Student: The target is a BolA-like protein from Agaricomycotina fungi, and its site mixes lysines and arginines with acidic and oily side chains. How does a nanobody cover the oily parts while accommodating the charges?

The target sequence is: MLTLRRGLAASRALRRFSTKPNLTPPANLSEGERLIYEKLTDKFLPTELAVQDISGGCGDFYAIKIASEAFKGLSTLNQHRLVTRVLKQEIEGIHGLQVKTIPPSSES

The starting nanobody is: QLQLVESGGGLVQAGGSMRLSCAASGSISNYLMGWHRQAPGKQRELVAAIDDGGPLYDDSVKGRFTISRDNTKNTVYLQMNSLKVEDTAVYYCARIGAPPSEAGYWGQGTQVTVSS

This is the structural model for those sequences.
Amino acid sequence: MLTLRRGLAASRALRRFSTKPNLTPPANLSEGERLIYEKLTDKFLPTELAVQDISGGCGDFYAIKIASEAFKGLSTLNQHRLVTRVLKQEIEGIHGLQVKTIPPSSES
Amino acid sequence: QLQLVESGGGLVQAGGSMRLSCAASGSISNYLMGWHRQAPGKQRELVAAIDDGGPLYDDSVKGRFTISRDNTKNTVYLQMNSLKVEDTAVYYCARIGAPPSEAGYWGQGTQVTVSS
Repeated sequence: MLTLRRGLAASRALRRFSTKPNLTPPANLSEGERLIYEKLTDKFLPTELAVQDISGGCGDFYAIKIASEAFKGLSTLNQHRLVTRVLKQEIEGIHGLQVKTIPPSSES
Repeated sequence: QLQLVESGGGLVQAGGSMRLSCAASGSISNYLMGWHRQAPGKQRELVAAIDDGGPLYDDSVKGRFTISRDNTKNTVYLQMNSLKVEDTAVYYCARIGAPPSEAGYWGQGTQVTVSS
């Protein structure tokens, strides 16, 4: 299906009337991955989010990549502190987190 | 939709104390809430954040400011002690993660002025 609206419709994607991030969780998240994913979505309203158990399925170590407006103007250390603070209960029984935080551009 | 209204700002001498309040029109118990400030000519910065896991503070205010909340009153507080001239700013209450243009998730701000 090649639509007739070519040249002028090549504008970037338009996100009209969106009041919340509309991330779709990946299929096949483990229970631990899903709990973390849902918590971070609710708390940070992220524009990008990935959560992966990197302990071979043991639920002991997770890698997190998260982009959010919440990180604007914070040092990388404070961005990571926010994430671990929010996940305090979810990580109480695990061995660690690998966190990559992505703030928005610095202009605003 | 949520509305946030800050109060408690004003003029205070250096070394003094002041308490800000942020009243929400609905429940905030599930949100990560924060106080931000913006001094003239500077970018807005997060000062303190709180959720059910407890508070987090920017290093510049740690030990002097205390964020708290009362979920039965849908209110977030910022107790500011040992105020310095450099704490002068407009202070905003907000749901962290929400952009400032999103209606209902940012307050209009309250001015805090610290004089020497």

Tutor: We can only consult predictions, since every structure and outcome here is computed and none is measured. Numbering runs sequentially along each chain, without an antibody scheme. Mutations are always in the binder, and each mutant is built on and compared with the baseline, the best design so far.

Student: In CDR2, D51 forms a salt bridge with target K43. What does D51F do?

Tutor: It is predicted to diminish binding greatly, and no reliable pose emerges. Phenylalanine removes the charge and adds bulk, either of which could be responsible.

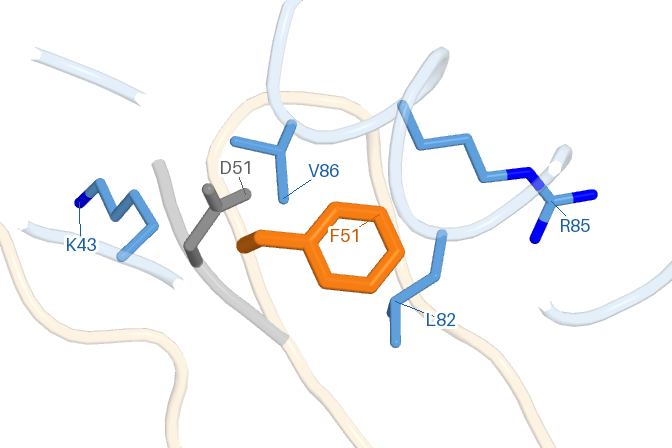
D51F is shown near target K43, L82, R85 and V86, with the old side chain gray, the new one orange and target residues blue. These views use one predicted model apiece and draw its polar contacts as dashes; only those that persist from model to model count as bonds in the text.

Student: What about D51I+R95Y? Besides D51's bridge, this involves R95 in CDR3, which touches target L45, hydrogen-bonds to the backbone of target D42 and lies near the like charge of target K20.

Tutor: That mutant ranks lower. Its placement is uncertain, so contacts cannot explain the result, and neither mutation can be blamed alone.

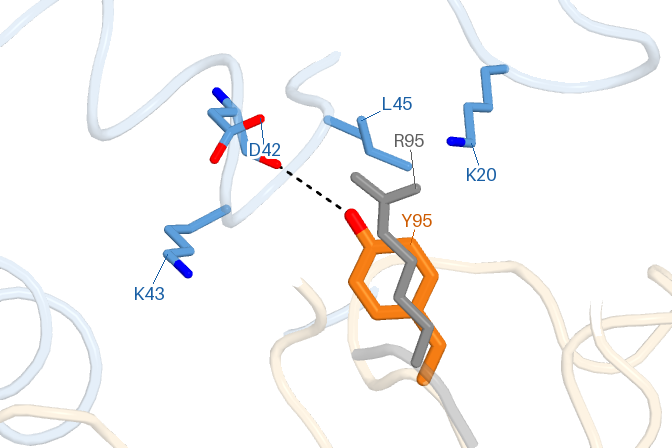
R95Y is shown with target K20, D42, K43 and L45.

Student: A98 in CDR3 only grazes target L45. How does A98V fare?

Tutor: The modelled interface improves, and this becomes the baseline. V98 rests against target F17 and T19, probably because its branched side chain reaches nonpolar surface that alanine cannot. Binder P99 also gains contact with target F17, and binder Y105 with target T19, while binder R95 no longer sits close to target K20.

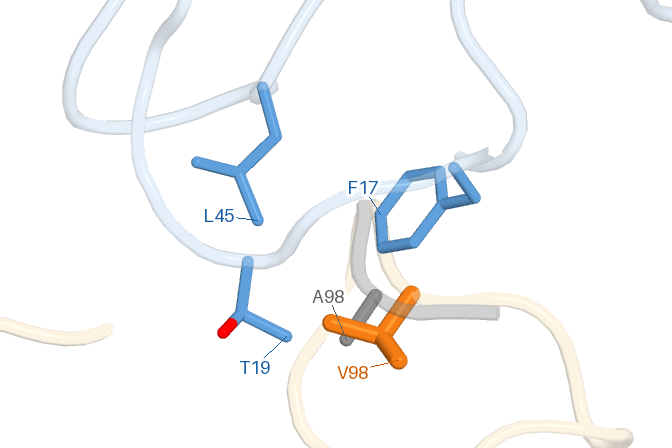
A98V is shown with target F17, T19 and L45.

Student: E102 in CDR3 now lies against target F17. What happens with E102S?

Tutor: The ranking is essentially unchanged, so the baseline keeps glutamate. Serine still touches F17, which suggests that this contact does not need a charge.

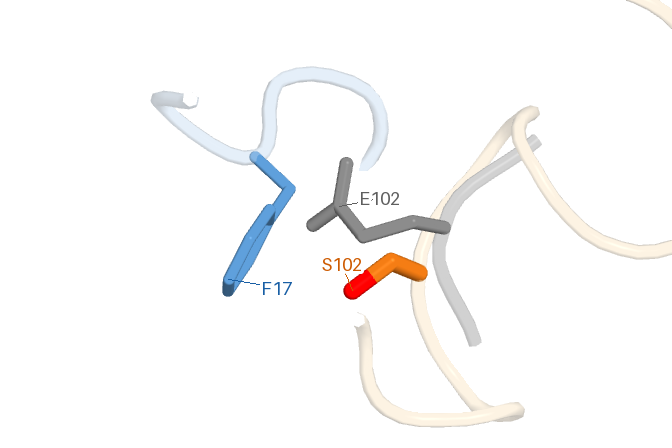
E102S is shown beside target F17.

Student: Also in CDR3, P99 touches target F17 and E69, and Y105 touches target T19. And P99L+Y105F?

Tutor: It is predicted to bind worse. L99 keeps E69 but loses F17, and F105 shifts to target K20. Losing proline's rigidity or tyrosine's hydroxyl might matter, but the pair does not separate them.

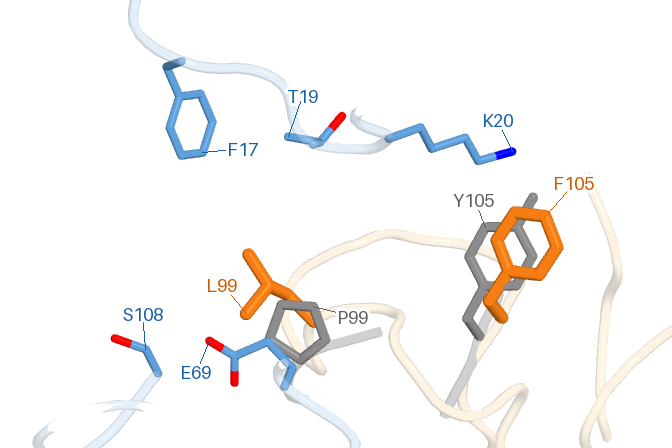
P99L+Y105F is shown with target F17, T19, K20 and E69.

Student: I96 in CDR3 sits against target A70. What comes of I96V?

Tutor: This mutant ranks lower, so the baseline stands. Valine still meets A70. It is one carbon smaller, but the contacts offer no clear explanation.

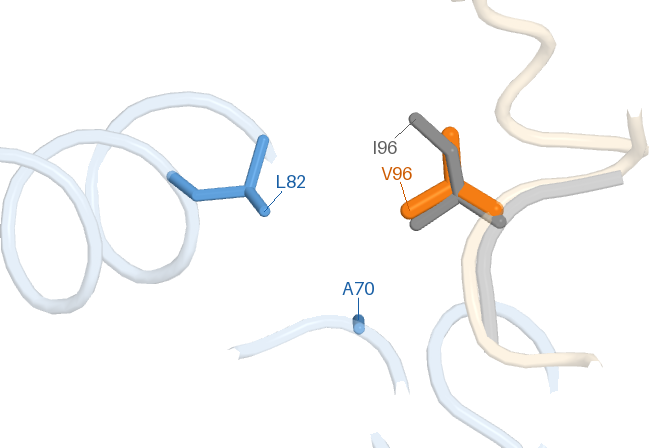
I96V is shown with target A70 and L82.

Student: In CDR2, G54 brushes target R85, and L56 lies on target R81 and L82. What does G54A+L56F give?

Tutor: It is predicted to boost binding, and both mutations enter the baseline. A54 still hardly reaches R85, whereas F56 keeps leucine's partners and adds target N78. The broad ring plausibly covers this helix better, though the pair alone cannot assign credit. Meanwhile binder L32 trades target L82 for K43, and binder D51 loses its salt bridge.

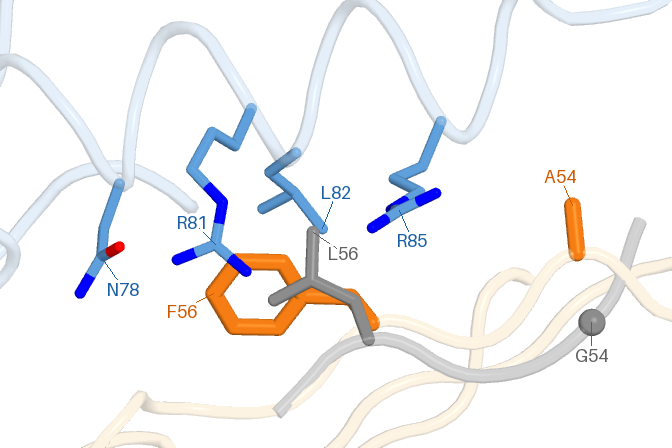
G54A+L56F is shown with target N78, R81, L82 and R85.

Student: With F56 lying across target N78, R81 and L82, how does F56D do?

Tutor: The modelled interface deteriorates sharply. D56 forms a salt bridge with R81 and touches target R85, but leaves N78 and L82. A charge pair apparently cannot replace the ring's coverage, perhaps because taking aspartate out of water is costly.

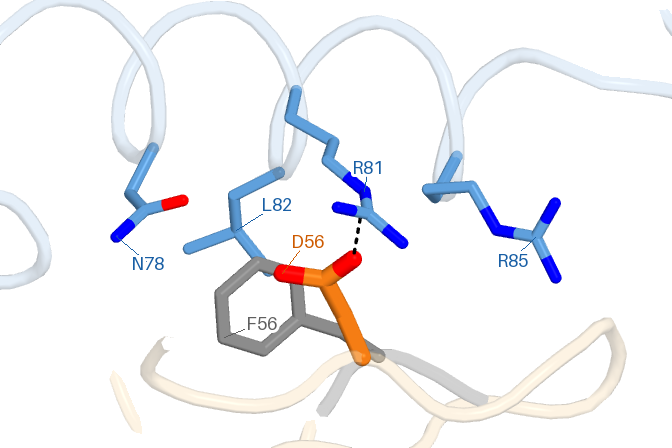
F56D is shown with target N78, R81, L82 and R85.

Student: And F56Q+R95V, changing that same ring along with the arginine that rests on target L45?

Tutor: It ranks far lower, with no dependable pose to inspect. A polar amide may replace the ring poorly, but R95V could also contribute.

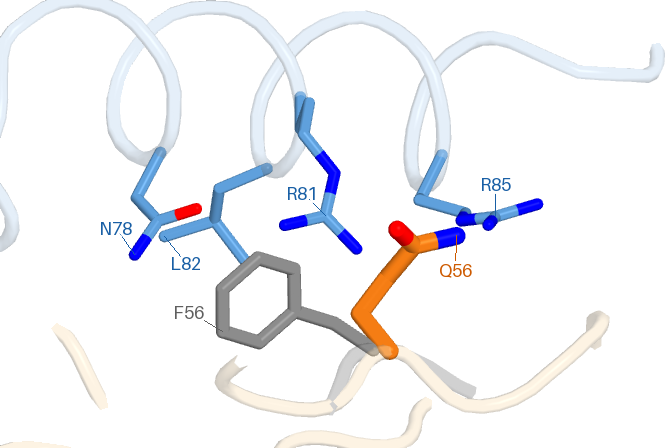
F56Q is laid onto the earlier design's pose, near target N78, R81, L82 and R85.

Student: G97 in CDR3 lightly skirts target F17, F44, L45, S68, E69 and A70, while E102 touches target F17. What about G97E+E102I?

Tutor: Predicted binding is much worse, and the binder cannot be placed with confidence. Glycine's close surroundings may leave no room for glutamate. Serine is tolerated at 102, but that does not clear isoleucine.

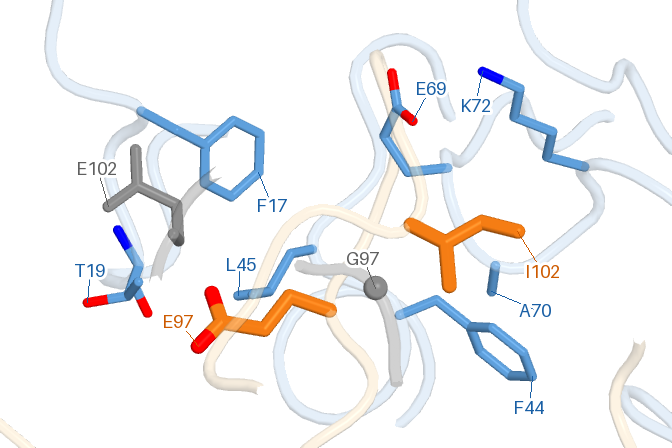
G97E+E102I is laid onto the earlier design's pose, near target F17, F44, L45, E69 and A70.

Student: F56 covers target N78, R81 and L82, and V98 meets target F17. What follows from F56L+V98A?

Tutor: The mutant ranks far lower. L56 touches target R81, L82 and R85 but misses N78, and A98 merely grazes target L45. Binder L32 regains target L82, and binder R95 its hydrogen bond to target D42, but these seem not to offset the smaller side chains.

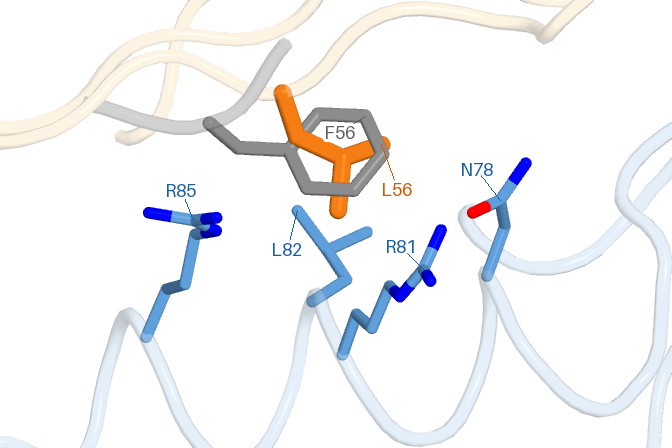
F56L is shown with target N78, R81, L82 and R85.

Student: What if V98A comes alone, changing only that neighbour of target F17?

Tutor: It is predicted to diminish binding. Alanine loses F17, although the bridge from binder D51 to target K43 and the bond from binder R95 to target D42 return. Binder R44 also approaches the like charge of target K72. This supports valine at 98, and the steeper fall with F56L included suggests that the ring matters in its own right.

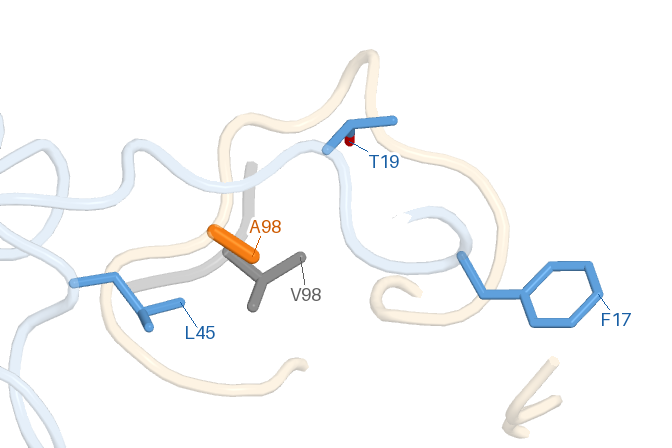
V98A is shown with target F17, T19 and L45.

Student: A54 scarcely reaches target R85, and I96 rests on target A70. How does A54G+I96V turn out?

Tutor: The modelled interface improves, making this the baseline. Both positions keep their contacts, and the changes appear elsewhere. Binder D51 bridges target K43 and R85, and binder E45 meets target G73. Binder N30 loses its backbone hydrogen bond to target K43, and binder L32 leaves target F44. Since I96V alone ranks lower in the earlier setting, either its effect depends on its surroundings or A54G outweighs it.

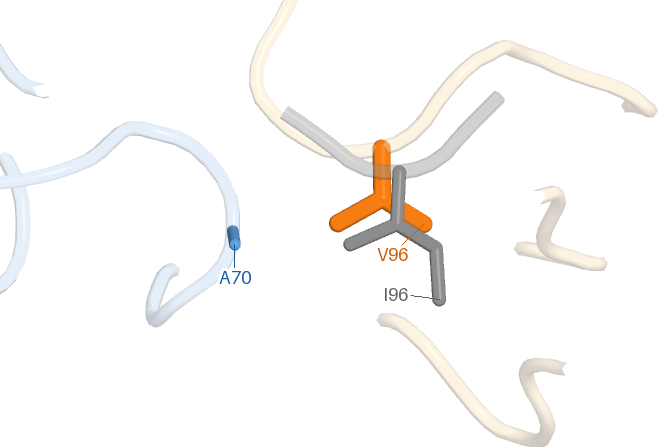
I96V is shown beside target A70.

Student: What about F56L+A103G? F56 has its usual helix partners, while A103 in CDR3 has no lasting contact with the target.

Tutor: This is predicted to bind much worse. L56 again swaps target N78 for R85, and G103 makes no steady contact. Binder E45 loses target G73, binder D51 loses target R85, and binder D58 loses target L74, although binder N30 and L32 recover their contacts. Losing the ring is a likely cause, but glycine could also loosen CDR3.

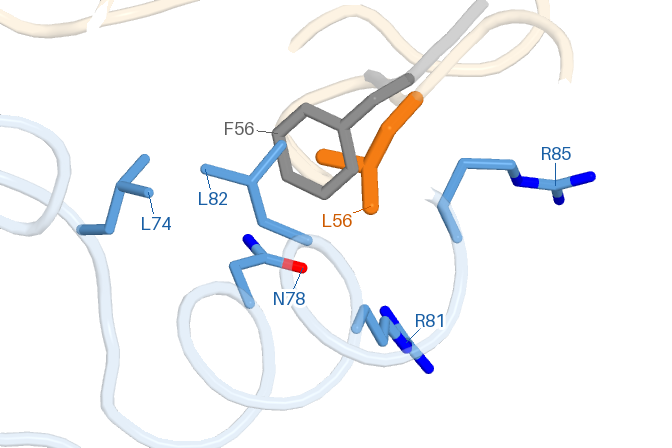
F56L is shown with target L74, N78, R81, L82 and R85.

Student: D58 in CDR2 touches target L74 and hydrogen-bonds to target N78. E102 lies along target R16 and F17, bonding to the latter's backbone. What does D58E+E102W do?

Tutor: It ranks far lower and yields no trustworthy pose. A longer acid or a bulky indole could disturb those hydrogen bonds, but that is conjecture.

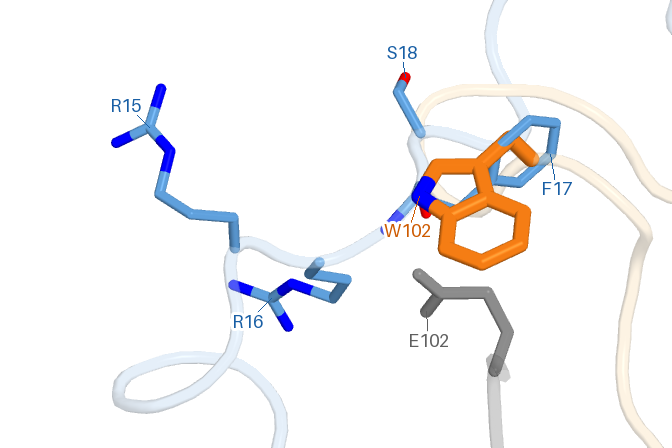
E102W is laid onto the earlier design's pose, near target R15, R16, F17 and S18.

Student: L32 in CDR1 contacts target V86. How about L32N+D58Y, which also changes the aspartate beside target L74 and N78?

Tutor: The modelled interface deteriorates badly. N32 only skims target K43 and V86, Y58 keeps L74 without the hydrogen bond to N78, and binder E45 leaves target G73. Either the lost oily contact or the lost polar bond could account for it.

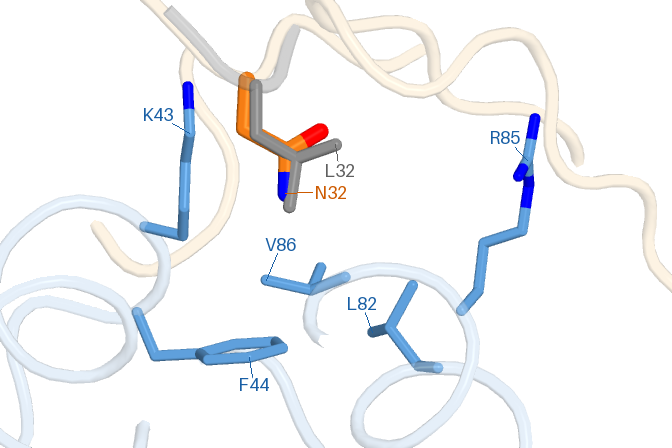
L32N is shown with target K43, F44, L82, R85 and V86.

Student: Y105 leans on target T19. What is the effect of Y105T?

Tutor: It is predicted to bind worse. T105 touches target F17 and makes a backbone-to-backbone hydrogen bond with target R16, while binder R95 regains its bond to target D42. These additions apparently do not make up for losing tyrosine against T19.

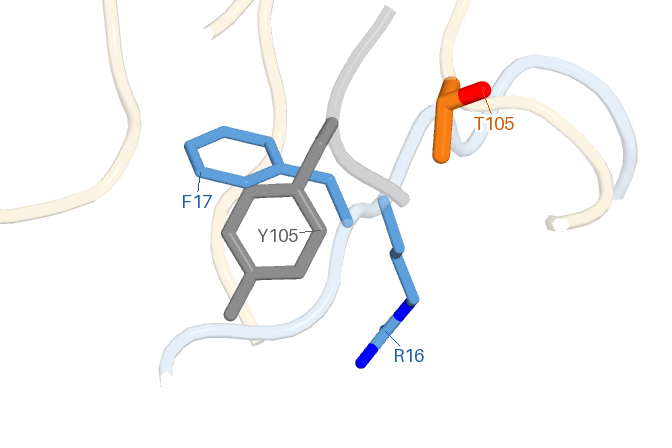
Y105T is shown near target R16 and F17, with the old binder laid onto the new pose.

Student: G54 makes only glancing contact with target R85. And G54V?

Tutor: It ranks about level, so glycine stays. V54 lies against target R85 and K88, and binder N30 and L32 regain target K43 and F44 respectively. Binder D51 exchanges its bridge to target R85 for one to K39, binder D52 loses its bridge to target K43, and binder E45 leaves target G73. The gains and losses may simply cancel.

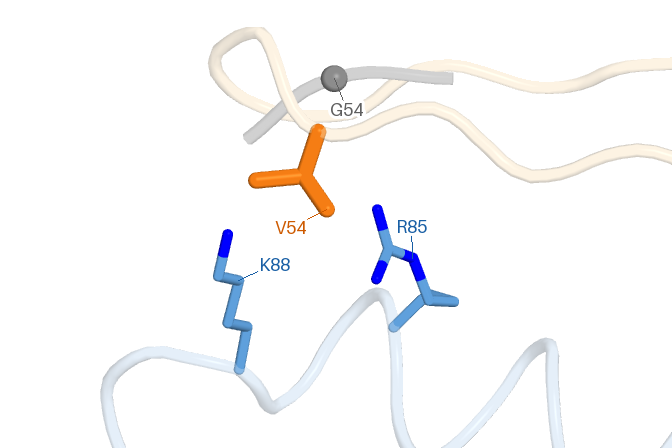
G54V is shown with target R85 and K88.

Student: Which design comes out best overall?

Tutor: The one carrying L56F+I96V+A98V relative to the start. It ranks far higher than the starting nanobody, and its interface is predicted with confidence.

Its sequence is: QLQLVESGGGLVQAGGSMRLSCAASGSISNYLMGWHRQAPGKQRELVAAIDDGGPFYDDSVKGRFTISRDNTKNTVYLQMNSLKVEDTAVYYCARVGVPPSEAGYWGQGTQVTVSS

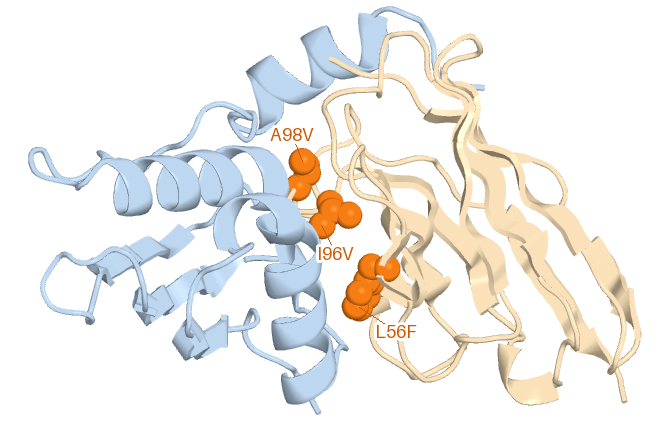
The final complex is shown with the target pale blue, the binder pale orange and the side chains of L56F+I96V+A98V as orange spheres.

Student: So what does this target want from a binder?

Tutor: The predictions favor nonpolar coverage of two areas: an aromatic ring at binder position 56 across target N78, R81 and L82, and valine rather than alanine at 98 against target F17. They also prefer tyrosine to threonine at 105, beside target T19.

Around these, the favored design meets the target's positive charges with acids. Binder D51 pairs with target K43 and R85, binder D52 with target K43, and binder D59 with target R81, though only D51 is changed on its own. Binder L32, D58, R95, G97 and P99 seem worth keeping, on the weaker evidence of paired mutations. Position 54 accepts glycine or valine, 102 tolerates serine, and the choice at 96 may depend on context.

The predictions argue against a smaller or polar residue at 56, phenylalanine at 51 and probably a large charged side chain at 97. They also show that a new salt bridge or hydrogen bond need not repay the loss of a well-placed ring.